Designing an antibody against ComFB

The target is ComFB, a late competence development protein from Bacillota. Its site combines helical surfaces with an adjoining loop, and the binder is an antibody Fv with a heavy chain (HC) and a light chain (LC). Every structure and binding effect described here is a computed prediction, not an experimental measurement.

Target sequence: MSDLKLQNYMEKVVEKKLEEILTDRKEVCDCQQCKLDIMALALNDLPPRYVVTEKGEVFSKIDSLFVQFSTDVTTAIIKAIDQVKTQPRH

Starting antibody: VH: EVQLVESGGGLVQPGGSLRLSCAASEFTSSFYHMSWVRQAPGKGLEWVSVIYFIDLLAYADSVKGRFTISRDSSKNTLYLQMNSLRAEDTAVYYCARHQDYSYLEYWGQGTLVTVSS VL: DIQMTQPPSPLFASVGDRVTITCRASQSVGSLLAWYQQKPGKAPKLLIYKASNLYSGVPSRFSGSGSETEFTLTISSLQPDDFATYYCQQLDTAPYTFGQGTKVEIK

Here is the predicted structure of the unmutated complex.
């Protein structure tokens, strides 16, 4: 059982894109709770993308999907940010 | 301005190891796909490896099992660990930043790796 | 792996000539094809992305066309600065393979 791993890579996509957006939008709360709330809302609006990796190497084609869904991911994150802004937990 | 500076090249014997570094400046490298591309003297370009912005990896068949791409986000630096080096690995190694998850917009100056007895 | 085939080097041309370099993919890559220019001792420079989009700062005499498996880089009127080696690269599927290069030399 080496480093074989099943993962929904959309989780990492949303995490990285949110991190990038927060770098540019300082007015949005970036505490851990708000980030996780935003990620949960965004992920629930996006289709999952499962892959199998071995030591991080992918076995399936994911390249064209990055281009195809980047707008959808950004849109879901912005929508989630707007929802969290109206009902922050802090 | 966006800059990529490769280092760590040199002369190494067959079977040896070498670690290349690519220091990125004026952008956060962990938000981008980053690739290594090599060019043997007098030859064409050969794509070697990518680390996707989500830290998944891919390799050319010629280097699988011998080369490992990685990234240290705290140092904004990309690495290529090269093991079990062969004469055919002799090349200038470039790091490059993908734009729009696709084409290679920015390239470093390259670092020369020579594998020779 | 997707094989990218370019015409044999060198391609001889004179200043003012219209130069056409083709690139053929062994299977469809959609429009995910880039063209690069490289001069001796220098890193490659991006010319064309997504098959037909001119990269910022690249002279308008360069253009790209094609899709799927057949792609063309065109230099409408060759200038002295354009004598270089040109590579296509597919960005559809890793490994992101390059063509073998086409060197444009003075006739």
């Amino acid at each position: 059982m080496s480093d074989l791993k099943l993962q929904n890579y959309m989780e990492k996509v949303v995490e990285k894109k949110l991190e990038e957006i927060l770098t540019d939008r300082k007015e949005v709360c970036d505490c851990q709770q708000c980030k996780l709330d935003i990620m949960a809302l965004a992920l629930n609006d996006l289709p999952p993308r499962y892959v199998v990796t071995e030591k991080g190497e992918v076995f399936s084609k994911i390249d064209s999907l990055f281009v195809q869904f980047s707008t959808d991911v950004t849109t879901a994150i912005i929508k989630a940010i707007d929802q969290v802004k109206t009902q922050p937990r802090h | 301005e966006v800059q990529l500076v490769e280092s760590g090249g040199g002369l190494v014997q067959p079977g040896g190891s070498l670690r290349l570094s690519c220091a990125a400046s004026e952008f956060t490298s962990s938000f981008y796909h980053m690739s290594w591309v090599r060019q043997a003297p007098g030859k064409g370009l050969e794509w070697v490896s990518v680390i996707y912005f989500i830290d998944l990896l891919a390799y050319a068949d010629s280097v699988k099992g011998r080369f490992t791409i990685s990234r240290d986000s705290s140092k904004n630096t990309l690495y290529l660990q090269m093991n079990s080096l062969r004469a055919e690995d002799t090349a200038v190694y470039y790091c490059a930043r993908h734009q729009d998850y696709s084409y290679l917009e920015y390239w470093g100056q390259g670092t020369l790796v020579t594998v020779s007895s | 792996d997707i094989q990218m085939t370019q015409p044999p080097s060198p391609l001889f041309a004179s200043v003012g000539d219209r130069v056409t370099i083709t690139c053929r993919a062994s299977q469809s890559v959609g429009s995910l094809l880039a063209w690069y220019q490289q001069k001796p001792g220098k890193a490659p420079k991006l010319l064309i992305y997504k098959a037909s989009n001119l990269y910022s700062g690249v002279p308008s005499r360069f253009s790209g066309s094609g899709s799927e498996t057949e792609f063309t880089l065109t230099i409408s009127s060759l200038q002295p600065d354009d004598f270089a080696t040109y590579y296509c690269q597919q960005l559809d599927t890793a490994p992101y393979t390059f063509g073998q290069g086409t060197k444009v030399e003075i006739k």

Numbering is sequential along each chain. Antibody residues and substitutions carry HC or LC, and unprefixed residues belong to the target. At the start, CDR-H2 lies against Y9, K12, V13, K16, F66 and the loop around V58, while CDR-L3 meets K61 and D63. Each variant is compared with the parent, the best design so far.

What happens with HC I54L, HC Y59E and LC D92E? Predicted affinity is far lower, and no reliable pose emerges. In the parent, HC I54 nestles against Y9, K12, V13 and F66, HC Y59 rests on E57, and LC D92 forms a salt bridge with K61. Glutamate beside E57 may be repelled, though the three effects cannot be separated.

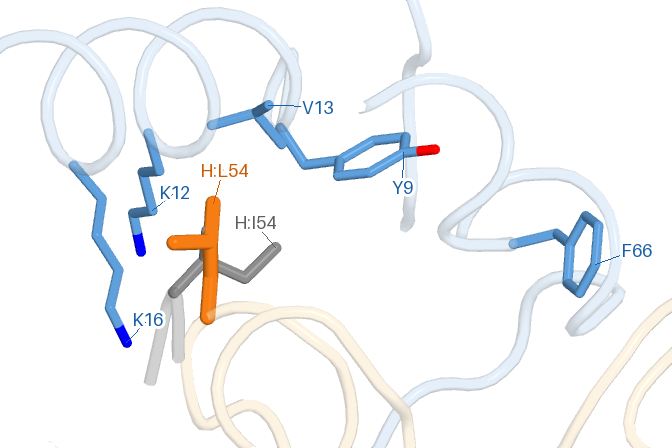
HC I54L with Y9, K12, V13, K16 and F66, showing the old side chain in gray, the new in orange and target residues in blue. Dashes in these pictures mark polar contacts in a single prediction; the discussion ignores those that don't recur across predictions.

How do HC F31K and HC H33M fare in CDR-H1? The variant is expected to be a much weaker binder and cannot be placed with confidence. Lysine might seem suited to E19 and E20, where HC F31 lies, but the pair also removes the HC H33 ring from F66, which a flexible methionine may cover poorly.

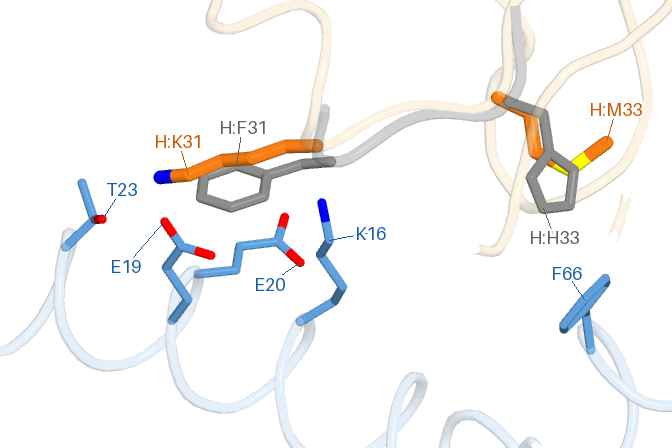
HC F31K and HC H33M, overlaid on the parent's pose, with K16, E19, E20 and F66.

What about HC F31L with LC T93W? In the prediction, this scores below the parent. Leucine gives up the packing on E19 and E20 and only grazes the target. Tryptophan lies against S60 and K61, where threonine made little contact, so added contact alone is evidently not enough.

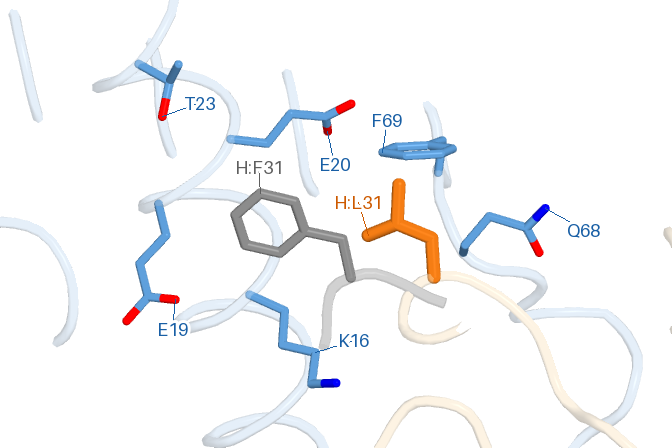
HC F31L with E19, E20, Q68 and F69.

Where do HC I54H and HC D55E lead? They are predicted to diminish binding sharply, leaving no dependable pose. Polar histidine may suit the patch around V13 and F66 poorly, and the longer glutamate could misplace the salt bridge that HC D55 makes with K16.

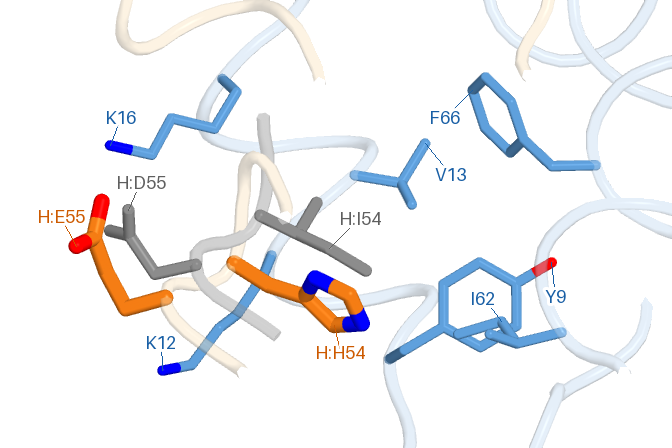
HC I54H and HC D55E with Y9, K12, V13, K16 and F66.

And if HC F31L is paired with LC Y96L? Predicted affinity is higher, and this becomes the parent. HC L31 trades E19 and E20 for a light touch on K16. LC L96 loses tyrosine's hydrogen bond to D63 but still packs there. HC Y52 gains packing on D63 and LC L32 on S64 and V67, while HC Y101 leaves V67. The smaller side chain at LC 96 may let its neighbors settle closer.

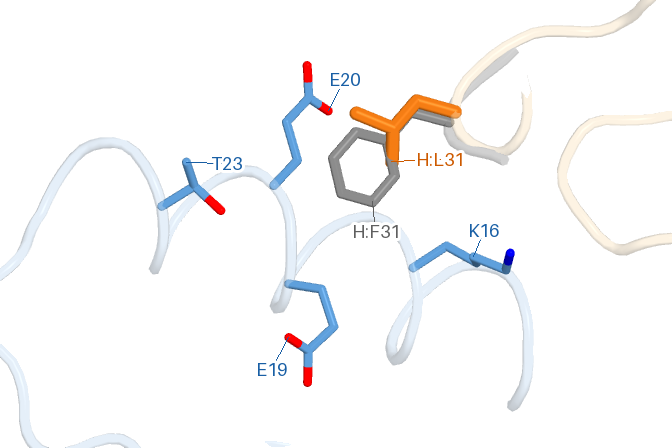
HC F31L with K16, E19, E20 and T23.

What follows from HC Y52K, HC D100S and LC L96I? A much weaker binder is expected, with no trustworthy pose. HC D100 only brushes V67 and LC L96 leans on D63, but HC Y52 spans I62, D63 and F66 and hydrogen-bonds to D63. Lysine offers D63 a complementary charge, yet probably cannot replace that broad ring.

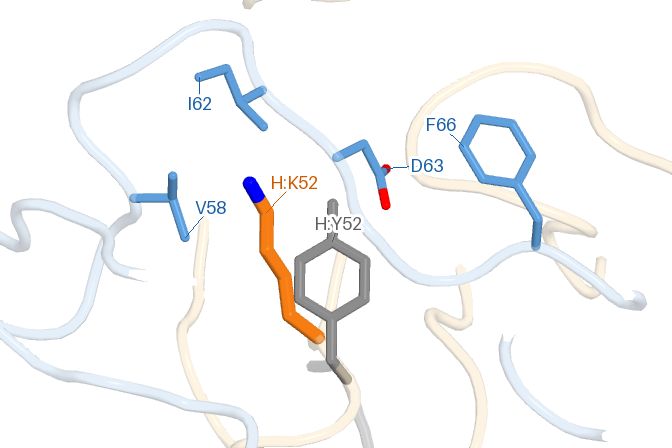
HC Y52K with V58, I62, D63 and F66.

How does the interface respond to HC I54T and LC L96P? The model scores the variant far below the parent and finds no convincing pose. Threonine brings a hydroxyl to the nonpolar contact with V13 and F66, while proline may distort CDR-L3 beside D63.

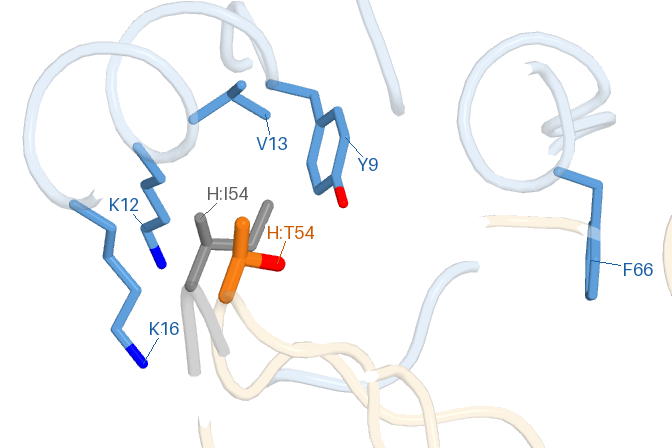
HC I54T with Y9, K12, V13 and F66.

What do HC L56R, HC L57Y and LC L96A do? Predicted affinity is much lower, and the pose is unresolved. HC L56 lightly touches Y9, V58 and their neighbors, and HC L57 pairs its backbone with G56 and V58. Larger side chains might disturb that pairing, while alanine offers D63 less surface than leucine.

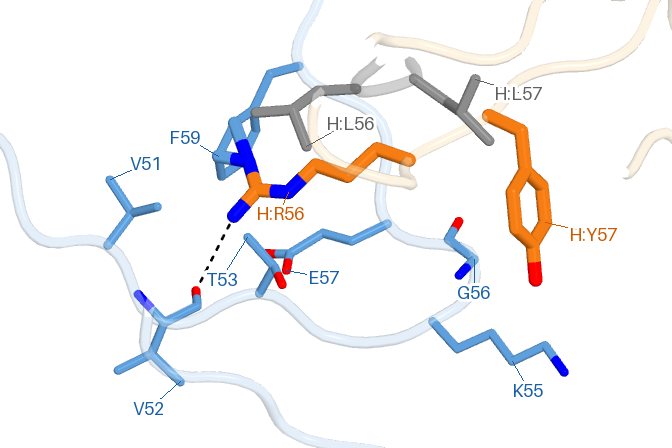
HC L57Y and HC L56R with T53, K55, G56 and E57.

Suppose the substitutions are HC Y52N, HC I54V and LC D92N? The prediction is greatly diminished binding. HC N52 merely skims L65, abandoning I62, D63 and F66. HC V54 keeps K12 and V13 and adds K16, but loses Y9 and F66. LC N92 loses both the K61 salt bridge and a backbone hydrogen bond with S64. HC R71 also comes near the like-charged K16, so several losses plausibly add up.

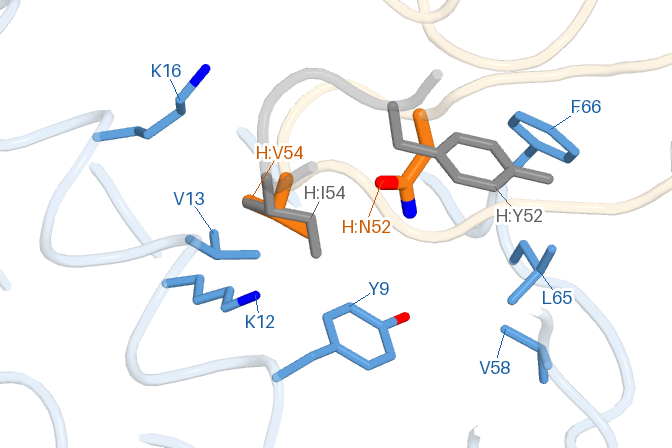
HC I54V and HC Y52N with K12, V13, K16, L65 and F66.

What comes of two histidines, HC L56H and LC D92H? This is expected to be a far weaker binder. HC H56 turns light contacts into packing on G56, E57 and V58 and a hydrogen bond to the E57 backbone, but LC H92 lets go of K61 and S64. The pose shifts, HC H33 leaves F66 and HC Y52 leaves D63, losses that seem to outweigh the gains.

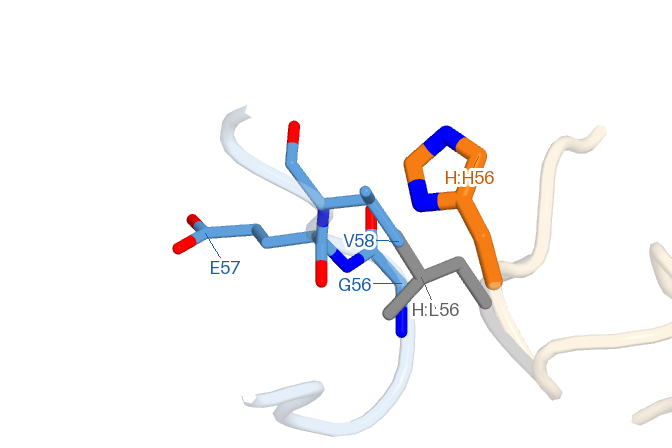
HC L56H with G56, E57 and V58, the parent overlaid on the variant's pose.

How about HC A58I and LC T93V? Their predicted score is far below the parent's. HC I58 reaches V58, where alanine had no lasting contact, while LC V93 exchanges packing on K61 for a faint touch on I62. HC Y52 loses I62 and D63, hydrogen bond included, which may be the larger cost.

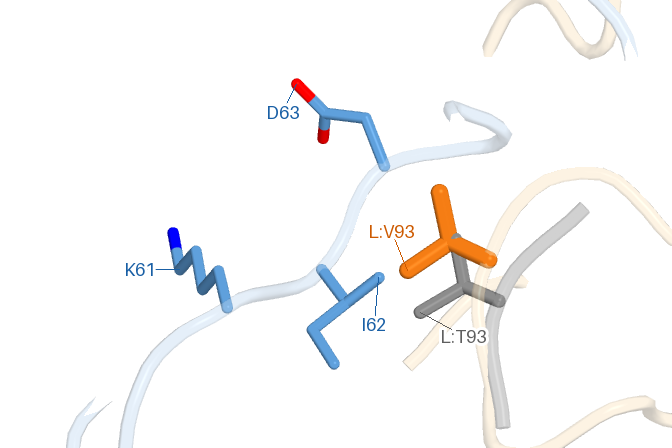
LC T93V with K61, I62 and D63.

What is the effect of HC S30T and HC E105D? Predicted affinity is essentially unchanged, and the parent stays. Threonine keeps serine's hydrogen bond to K16, understandably, since it comes from the backbone. Neither acid at HC 105 makes steady contact with the target.

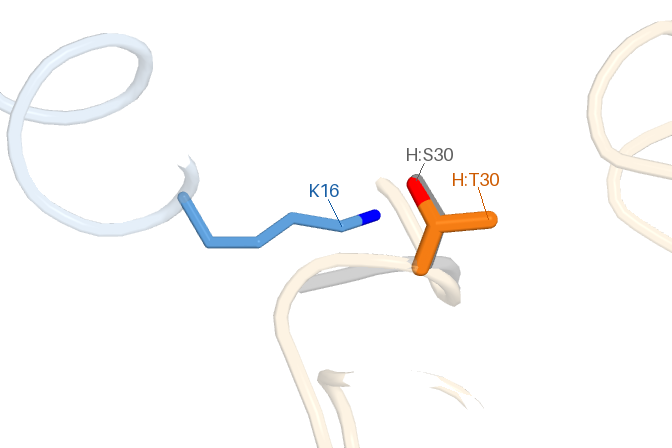
HC S30T with K16.

And HC S30T alongside HC Y52H and HC L57I? Binding is predicted to diminish steeply, with no credible pose. Since HC S30T was just tolerated, suspicion falls on the others. Histidine has less reach than tyrosine across I62, D63 and F66, and isoleucine's branching could upset the backbone pairing with G56 and V58.

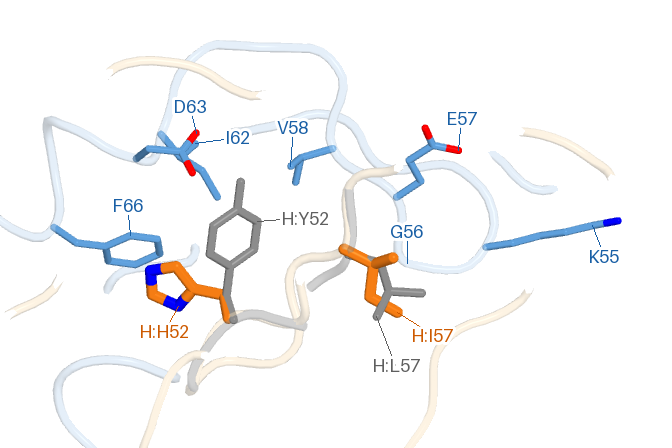
HC Y52H and HC L57I, overlaid on the parent's pose, with G56, V58, I62, D63 and F66.

What results from HC I54V, LC D92Q and LC A94S? Together they are predicted to boost binding, and the variant becomes the parent. HC V54 holds K12, V13 and F66, HC L56 takes over Y9, and HC L31 settles onto K16. LC Q92 drops the K61 salt bridge but preserves the backbone bond with S64. LC S94 retains alanine's backbone bond to D63 and adds one from its hydroxyl, a good partner for a carboxylate. That may help, although no substitution is tested alone.

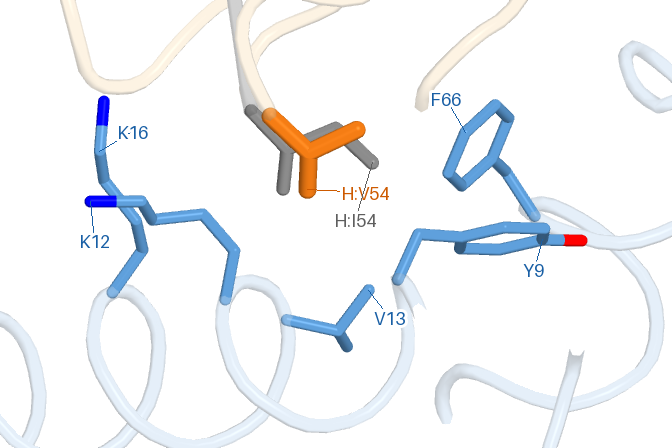
HC I54V with Y9, K12, V13 and F66.

How do HC V54P, HC Y101W and LC T93S compare? The variant is expected to be a weaker binder. HC P54 gains Y9 and K16 but leaves F66, as does HC W101, which keeps S70 and spreads onto V13, F69 and V73. LC S93 loosens from K61. The pose moves, breaking the hydrogen bonds from HC S30 to K16 and HC Y52 to D63, and the new contacts apparently cannot compensate.

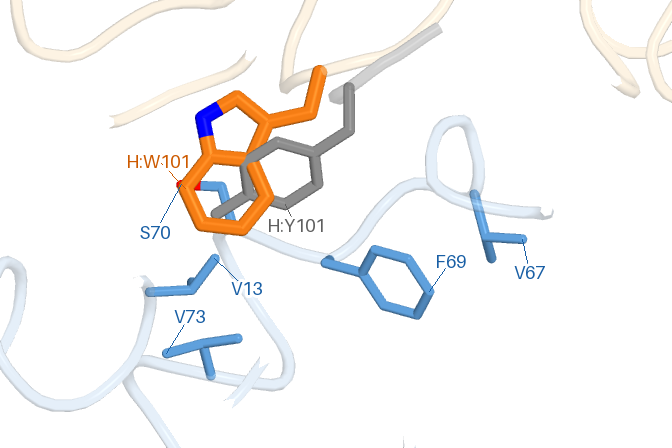
HC Y101W with V13, F69, S70 and V73, the parent overlaid on the variant's pose.

What about HC S30N, HC Y101L and LC Q92N? Predicted affinity is far lower, with no well-defined pose. HC S30 and LC Q92 bond to K16 and S64 through their backbones, which new side chains could still disturb. Leucine may also cover F66 and S70 less well than the HC Y101 ring.

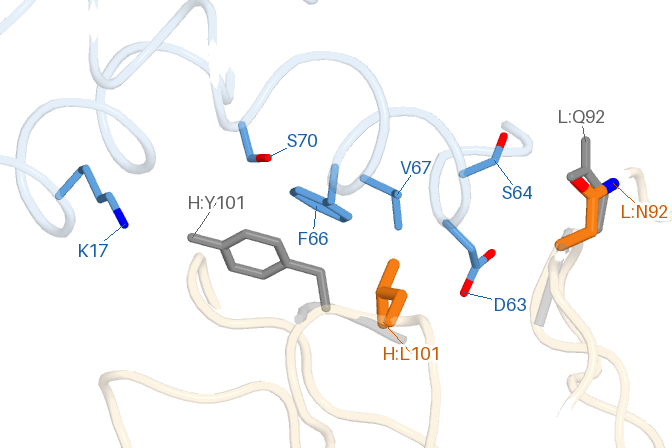
HC Y101L and LC Q92N, overlaid on the parent's pose, with D63, S64, F66 and S70.

And HC Y101L with HC S30D and LC Q92W? This also scores far below the parent in the prediction and lacks a reliable pose. The shared loss of tyrosine against F66 and S70 is a plausible cause, but the positions that bond to K16 and S64 change both times too.

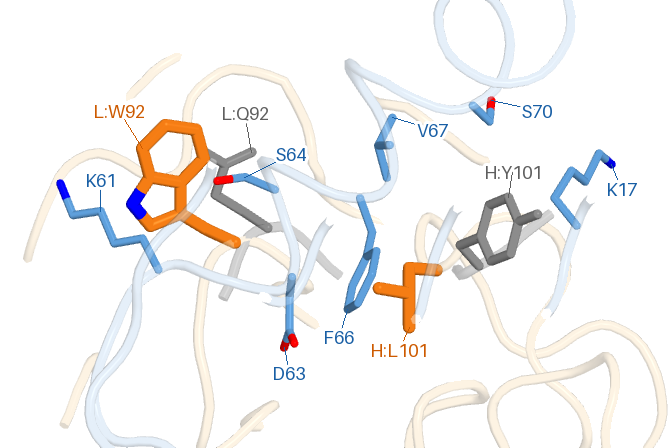
HC Y101L and LC Q92W with K61, S64, F66 and S70.

What happens with HC F53M and HC S102Y? A much weaker binder is expected. Methionine keeps phenylalanine's contacts with V13 and K16 but loses F66. HC Y102, replacing a serine that brushed V67, packs on F66 and Q68 and bonds to the F66 backbone. The pose shifts, however, taking HC V54 off F66 and HC Y52 off I62, which suggests that CDR-H2's hold matters more.

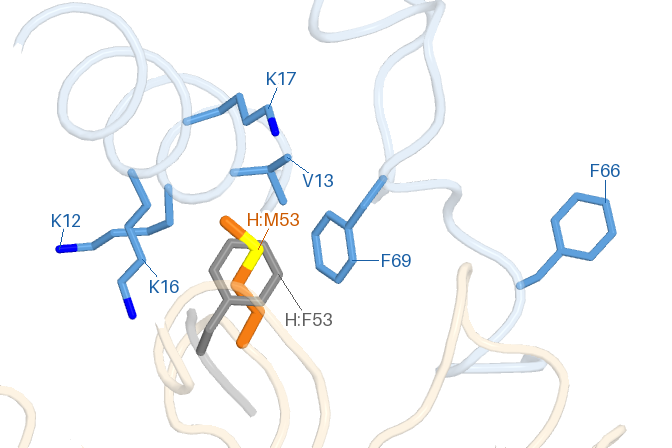
HC F53M with V13, K16 and F66.

The best design overall carries HC F31L, HC I54V, LC D92Q, LC A94S and LC Y96L. Its predicted affinity is higher than the starting antibody's, and its modelled interface is moderately confident.

Final antibody: VH: EVQLVESGGGLVQPGGSLRLSCAASEFTSSLYHMSWVRQAPGKGLEWVSVIYFVDLLAYADSVKGRFTISRDSSKNTLYLQMNSLRAEDTAVYYCARHQDYSYLEYWGQGTLVTVSS VL: DIQMTQPPSPLFASVGDRVTITCRASQSVGSLLAWYQQKPGKAPKLLIYKASNLYSGVPSRFSGSGSETEFTLTISSLQPDDFATYYCQQLQTSPLTFGQGTKVEIK

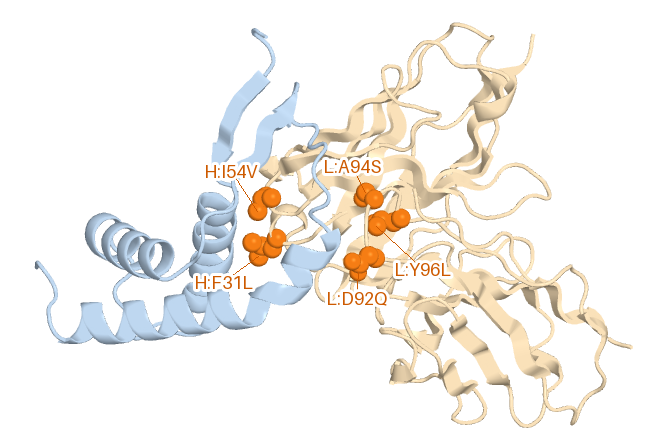
The final complex, with the target in pale blue, the antibody in pale orange and the side chains that differ from the start as orange spheres.

What does ComFB want from a binder? The predictions favor rings around F66, supplied by HC H33, HC Y52, HC F53 and HC Y101, with a compact, branched hydrophobic residue at HC 54 against K12 and V13. At D63 they favor hydroxyl donors from HC Y52 and LC S94, with leucine packing at LC 96. The best design also keeps backbone bonds from HC S30 to K16, HC L57 to G56 and V58, and LC Q92 to S64, plus salt bridging between HC K64 and E57. The K61 salt bridge appears dispensable.

Because substitutions always come in groups, the cautions are inferences. The predictions argue against replacing those rings, putting polar side chains at HC 54, or adding bulk that wins peripheral contacts while pulling CDR-H2 away from D63 and F66.